Student: The target is a DUF5082 domain-containing protein from Latilactobacillus graminis: MEQAAIGREIAQMSSKVGSLFASSATDTAKRNQLKKALEKLNRLTDPFSDEISKANEVLLIETNDWNGDRKDKAEEAIDSLAKSLSSLKNKLEDAKGDIEAEIGSLNGKINAHNNTMAALKKLISSKTNEMKHLND

The starting design is a 77-residue minibinder: MNDIEEYLKDKSDKYLASFLKIVIRFIKESKKKGDEKLQKKLEKFYKKIVKLKKLLKKIVKELKKIDKKFGDKDDDD

Predicted structure:
């Protein structure tokens, strides 16, 4: 009766270890693919951010010979563009942040699975020894 | 991430395109006044905005690929 209960516990823990190993492998593959996708995105967003900085350097327009109304409208358009470029940059950082948060979540799941697997392997060893002592 | 993609697409398709039309108007006016220094500065600026628009379109495409491939999670509230 007691020996059979320990055997069922060992079988259940062993099944869980197998399930956690599969889940950890799946999450690792997804995380690695997402890291590579983030690298591709950075290769696009880095030059985009660089071009925003270069565009801001050129944003001063000398319009001394224009009438006041046209000069005011040019300044309004330049101010609007500067604000829109800042918002675009912030939205891109938000998108990268979302991707990085998912990578972090996957890392947390992987670590949790691995830690639980290690703990279960120790318990399996302990219960196996317990069963041996009952036979002794 | 879908709201961010829509915002970025709207800026690329509508706002930057509309802003390019404004820059073209300023280029035409600088030509009428014979201000060659301003004209060349505005033409350089125009090319930079075109490059930004192209890069933004590529970024939106990459974000959509990521969202489709890895978007198995439930949306945040």
């Amino acid at each position: 009766m007691e020996q059979a209960a320990i055997g069922r516990e060992i079988a259940q823990m062993s099944s869980k270890v197998g399930s956690l190993f599969a889940s950890s492998a799946t999450d690792t593959a997804k995380r690695n693919q997402l890291k590579k996708a983030l690298e591709k995105l950075n290769r696009l967003t880095d030059p985009f951010s660089d071009e925003i900085s270069k565009a801001n350097e050129v944003l001063l327009i000398e319009t001394n010979d224009w009438n006041g109304d046209r000069k005011d409208k040019a300044e309004e358009a330049i101010d609007s563009l500067a604000k829109s470029l800042s918002s675009l940059k912030n939205k891109l950082e938000d998108a990268k942040g979302d991707i990085e948060a998912e990578i972090g979540s996957l890392n947390g799941k992987i670590n949790a699975h691995n830690n639980t697997m290690a703990a279960l392997k120790k318990l399996i060893s302990s219960k196996t020894n317990e069963m041996k002592h009952l036979n002794d | 991430m879908n709201d961010i993609e829509e915002y970025l697409k709207d800026k690329s398709d509508k706002y930057l395109a509309s802003f390019l039309k404004i820059v073209i108007r300023f280029i035409k006016e600088s030509k009428k006044k014979g201000d060659e220094k301003l004209q060349k500065k505005l033409e350089k600026f125009y090319k930079k905005i075109v490059k930004l628009k192209k890069l933004l379109k590529k970024i939106v495409k990459e974000l959509k690929k990521i969202d489709k491939k890895f978007g198995d999670k439930d949306d945040d509230d």

Where do they meet?

Tutor: The binder's two helices lie along a mostly helical target surface, where hydrophobic residues such as Leu41, Phe48, Leu81 and Leu88 sit among charged ones. All structures and binding effects here are computed, not measured. Each round swaps binder residues in the reference, the best design so far.

Student: What is the verdict on I59W?

Tutor: Predicted to be strongly detrimental. Ile59, on the binder's second helix, nestles among the target's Leu44, Thr45, Phe48 and Leu92. With tryptophan, no reliable binding arrangement emerges, probably because the ring is too bulky.

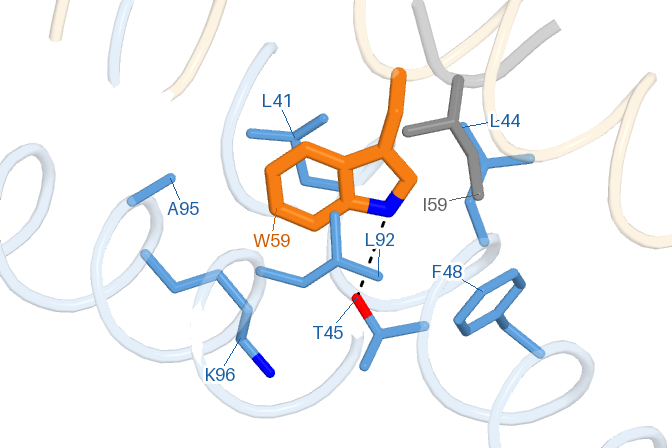
I59W near target Leu44, Thr45, Phe48 and Leu92, with the old side chain gray, the new one orange and target residues blue. The close-ups each come from a single predicted structure, whose polar contacts are dashed; a bond that most other predictions lack is treated as absent in the text.

Student: Would L8D+F26N+E29L+L52S help or hurt the interaction?

Tutor: Hurt, by prediction. Binder position 8 leaves target Leu92, position 26 leaves target Trp66, and position 29 gives up its salt bridge to target Arg70. Binder Ser52 keeps target Phe48 but loses Glu51 and Ile52. Any of these could contribute.

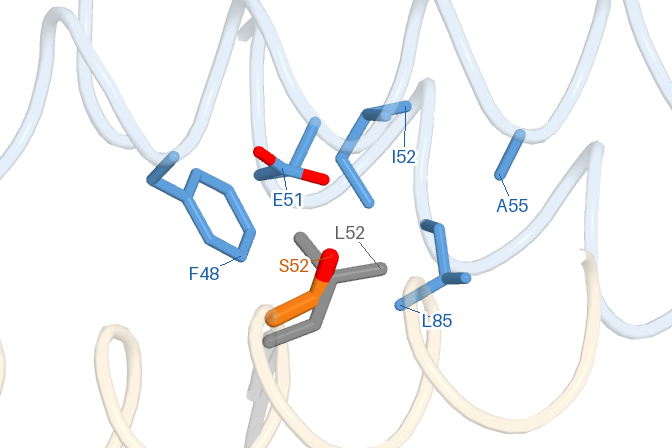
L52S near target Phe48, Glu51 and Ile52.

Student: Tell me what I4V+F26L+F45M+L56V does to affinity.

Tutor: It lowers predicted affinity sharply, leaving no trustworthy model of the complex. The original side chains rest on target residues including Ala95, Trp66, Leu59 and Phe48, respectively. Shrinking them together may remove too much hydrophobic contact.

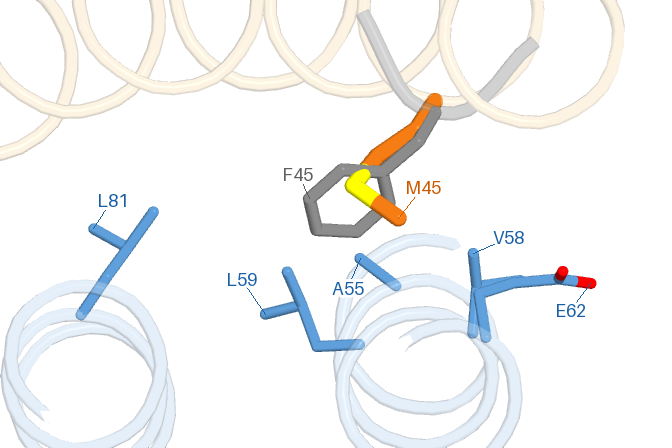
F45M near target Val58, Leu59 and Leu81.

Student: Your verdict on Y7W+K11L+Y15M+I49Y?

Tutor: Detrimental in the model. On the binder, Trp7 keeps its partners, Leu11 adds target Ser84, and Tyr49 finds no lasting contact. Binder Met15 loses the hydrogen bonds to target Ser80 and the Leu81 backbone, while binder Ile4 loses its packing. No single swap can be blamed.

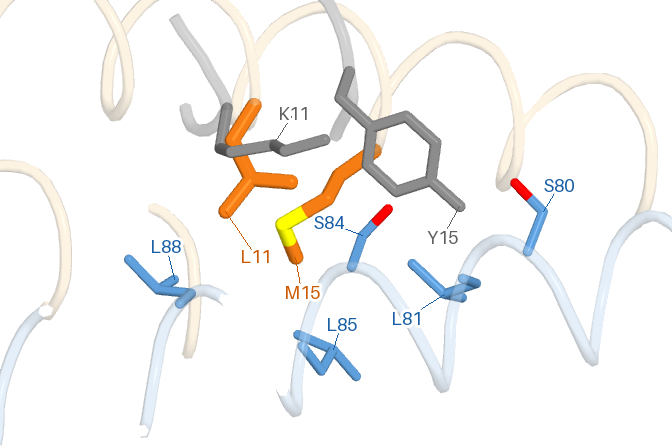
Y15M and K11L near target Ser80, Leu81, Ser84 and Leu88.

Student: Does L52M help or hurt?

Tutor: It is predicted to help, and becomes the reference. Mid-interface on the binder's second helix, methionine keeps leucine's contacts with target Phe48, Glu51 and Ile52 and also reaches Leu85. Its longer, flexible chain probably fills the space better.

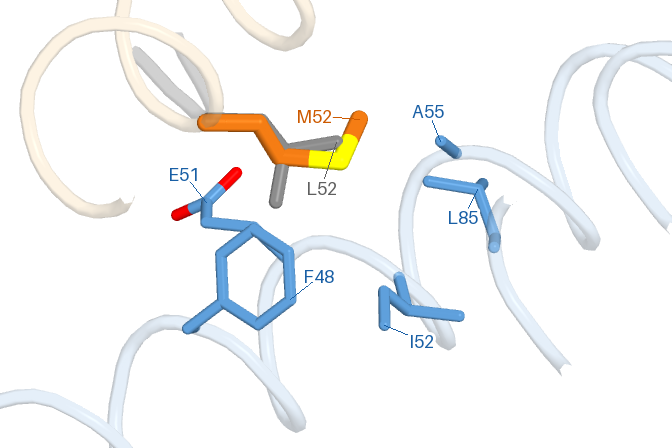
L52M near target Phe48, Glu51, Ile52 and Leu85.

Student: What does K48H do to affinity?

Tutor: It raises computed affinity, so it carries forward too. A helical turn from binder Met52, the lysine lies against target Lys54. Histidine keeps that contact, adds Ala55 and hydrogen-bonds to target Glu51, although binder Lys51 loses its salt bridge there. Less positive charge beside target Lys54 may also help.

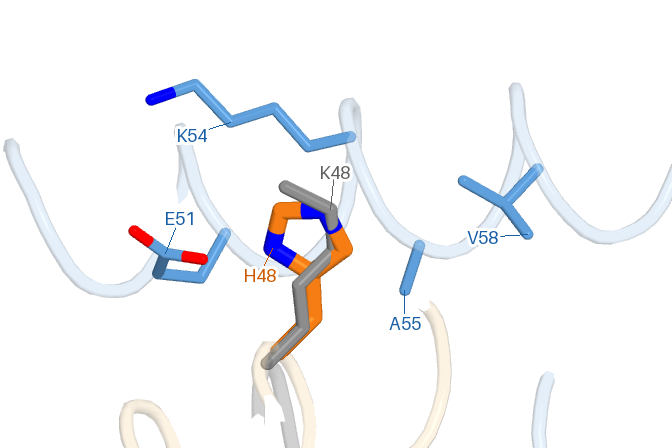
K48H near target Glu51, Lys54 and Ala55.

Student: And the verdict on F19D?

Tutor: Predicted to be detrimental. Phe19, on the binder's first helix, covers target Ala77 and Leu81; aspartate touches only Leu81. A negative charge probably sits poorly against that nonpolar patch.

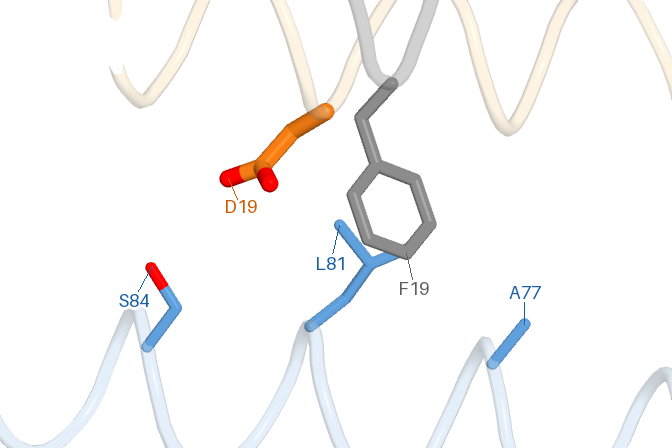
F19D near target Ala77 and Leu81.

Student: Would L55V help or hurt?

Tutor: Hurt badly, according to the prediction. Leu55, on the binder's second helix, spans target Pro47 and Phe48, whereas valine reaches only Phe48. Shorter reach and valine's weaker preference for helices could both matter.

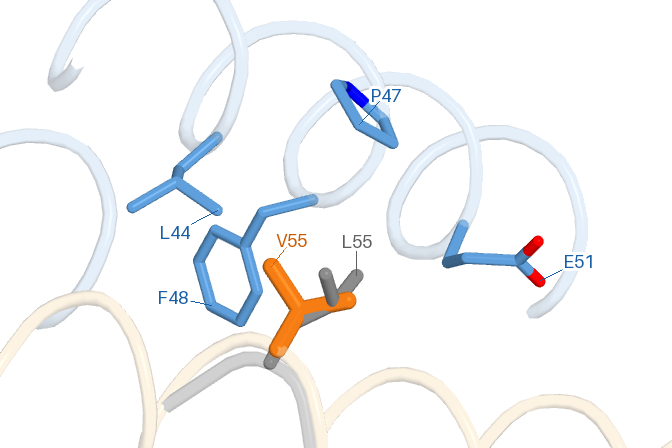
L55V near target Pro47 and Phe48.

Student: Tell me how K65Y affects affinity.

Tutor: It leaves predicted affinity about unchanged, and the reference stays. Neither side chain at this spot, late in the binder's second helix, holds a steady target contact.

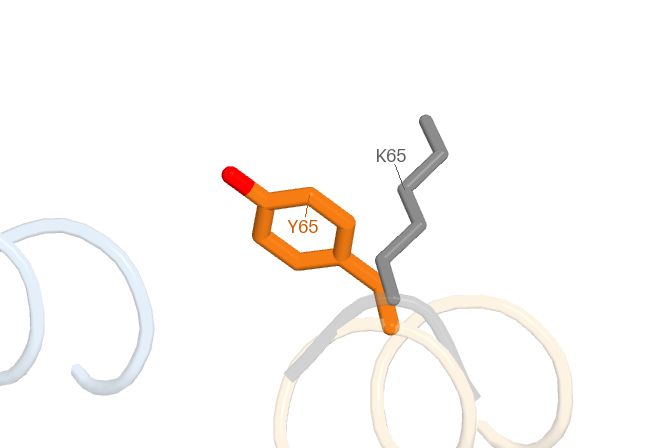
K65Y, with no target residue close enough to be drawn.

Student: What is the verdict on E62M?

Tutor: Neutral in the model, so it isn't kept. Binder Glu62 touches target Leu44, and methionine adds Lys40 and Leu41. The extra contact brings no evident gain.

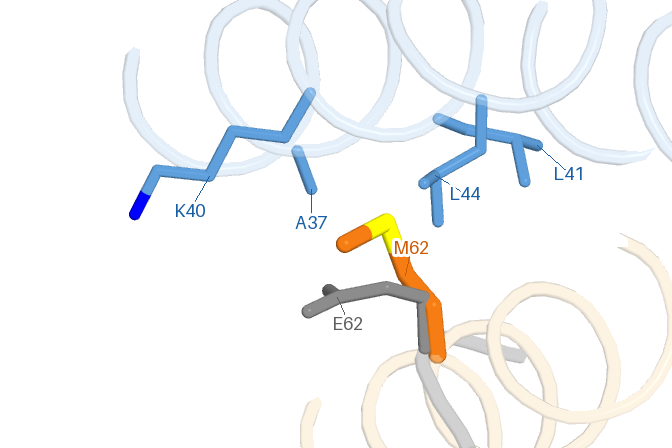
E62M near target Lys40, Leu41 and Leu44.

Student: Would F19W help or hurt?

Tutor: Neither, really, by prediction. Tryptophan covers the same target residues as phenylalanine, Ala77 and Leu81. The larger ring seems to fit without offering more, so Phe19 stays in the binder.

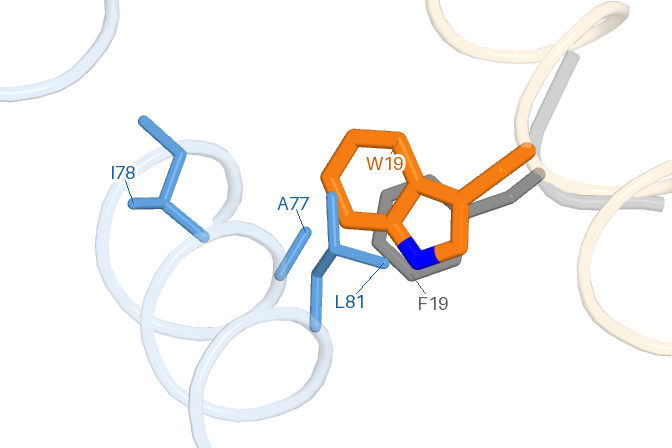
F19W near target Ala77, Ile78 and Leu81.

Student: What does I59M do to affinity?

Tutor: It lowers predicted affinity greatly. Methionine keeps isoleucine's partners and adds target Leu41, while binder Leu56 loses target Phe48 and binder Glu62 loses target Leu44. Those shifts hardly explain so large a drop. Given the tryptophan result, I infer that this pocket prefers isoleucine's compact, branched shape.

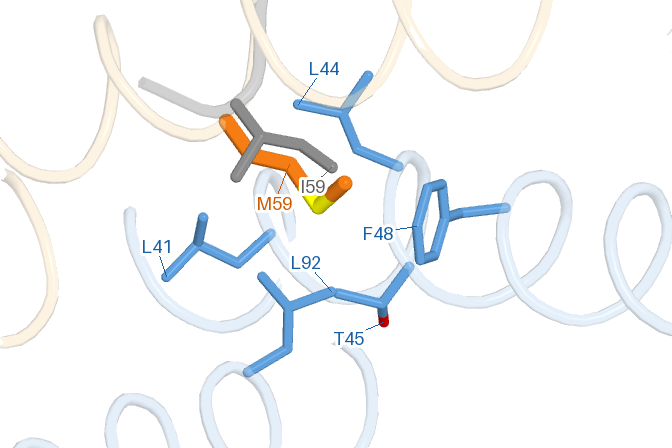
I59M near target Leu41, Leu44, Thr45, Phe48 and Leu92.

Student: Your verdict on M1I?

Tutor: Detrimental, as computed. At the binder's N-terminal tip, methionine touches target Ala95 and Ile99. Isoleucine keeps only Ile99, perhaps for lack of reach.

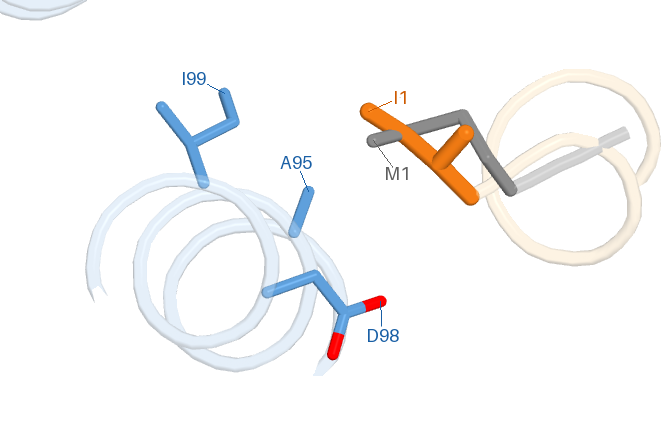
M1I near target Ala95 and Ile99.

Student: Does S12V+F19N+F45Y+F70M help or hurt?

Tutor: It is predicted to help, and this design becomes the reference. Binder Val12 gains target Ser84 and Leu88. Binder Asn19 hydrogen-bonds to the target's Ala77 backbone and still touches Leu81, so aspartate's earlier trouble may be its charge more than the missing ring. Binder Tyr45 keeps target Ala55 and Leu59 but releases Leu81. Binder Met70 keeps target Leu34, trading Lys30 and Gln33 for Asp98, Ile99 and Glu102. The credit belongs to the set.

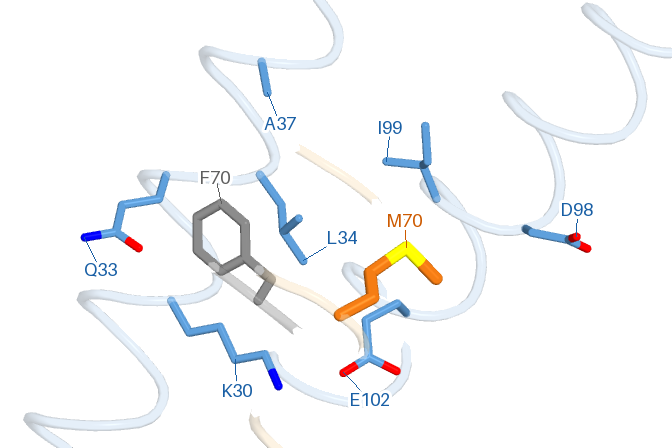
F70M near target Leu34, Asp98, Ile99 and Glu102.

Student: Tell me what Y15Q does to affinity.

Tutor: It leaves modelled affinity much the same, and isn't adopted. On the binder's first helix, tyrosine rests against target Ser80, Leu81 and Ser84. Glutamine keeps Leu81 and hydrogen-bonds to both serines, which may offset the lost ring.

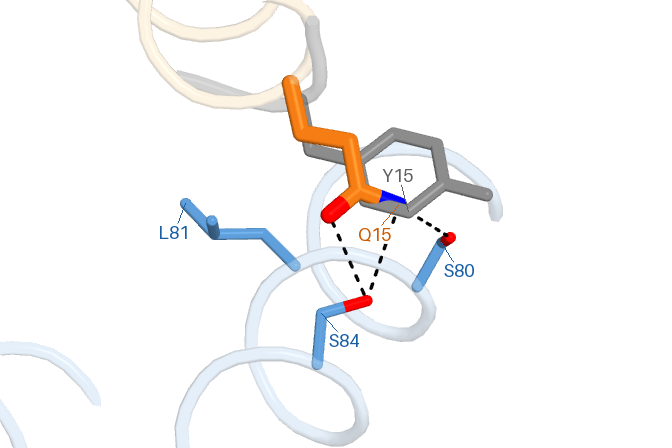
Y15Q near target Ser80, Leu81 and Ser84.

Student: What is the verdict on K33R+Y45I+K51L+K73R?

Tutor: Strongly detrimental, by prediction. Binder Arg33 hydrogen-bonds to the target's Asp65 backbone but approaches its positive Arg70. Binder Arg73 loses the salt bridge to target Glu102 and lies near Lys30 as well as Lys109. Binder Ile45 trades target Ala55 for Val58, and binder Leu51 still touches target Glu51. Repulsion is a plausible cause, though no swap is isolated.

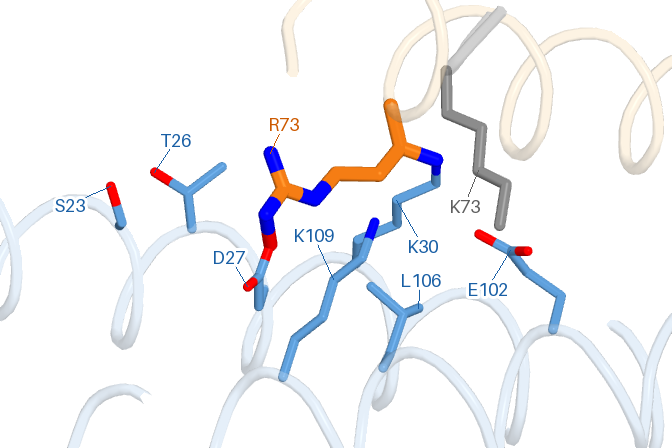
K73R near target Lys30, Glu102 and Lys109.

Student: Would K65Y help or hurt on the current reference?

Tutor: Neither, the prediction says, so it isn't kept. Binder Lys65 now sits near the like-charged target Lys40. Tyrosine removes that pairing and touches target Ala37, without a clear benefit.

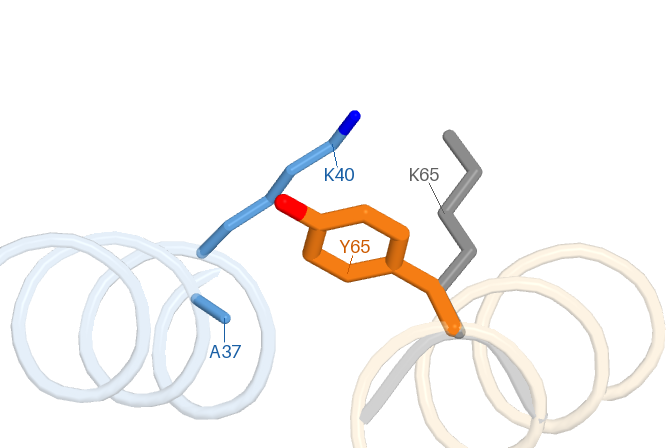
K65Y near target Ala37 and Lys40.

Student: Which design comes out best overall?

Tutor: The one carrying L52M, K48H and S12V+F19N+F45Y+F70M. It is predicted to bind far better than the start, with a confidently modelled interface: MNDIEEYLKDKVDKYLASNLKIVIRFIKESKKKGDEKLQKKLEKYYKHIVKMKKLLKKIVKELKKIDKKMGDKDDDD

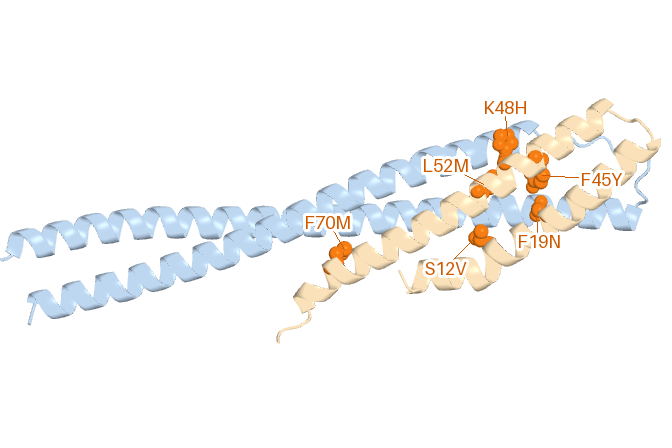
The whole final complex, with the target pale blue, the binder pale orange and side chains that differ from the start as orange spheres.

Student: So what does this target want from a binder?

Tutor: The predictions favor well-fitted hydrophobic side chains around target Phe48: methionine at binder position 52, leucine at 55 and isoleucine at 59. Beside them, they favor histidine at 48, bonding to target Glu51. Binder Val12, Asn19, Tyr45 and Met70 are supported as a group.

There is more freedom along the binder's first helix, where 15 accepts tyrosine or glutamine and 19 accepts an aromatic ring or, within that group, asparagine. Adding nonpolar surface at binder positions 62 or 65 brings no predicted gain.

The predictions argue against tryptophan or methionine at binder position 59, valine at 55, aspartate at 19 and isoleucine at 1. More tentatively, they discourage shrinking several hydrophobic anchors at once, or placing arginines near the target's positive charges.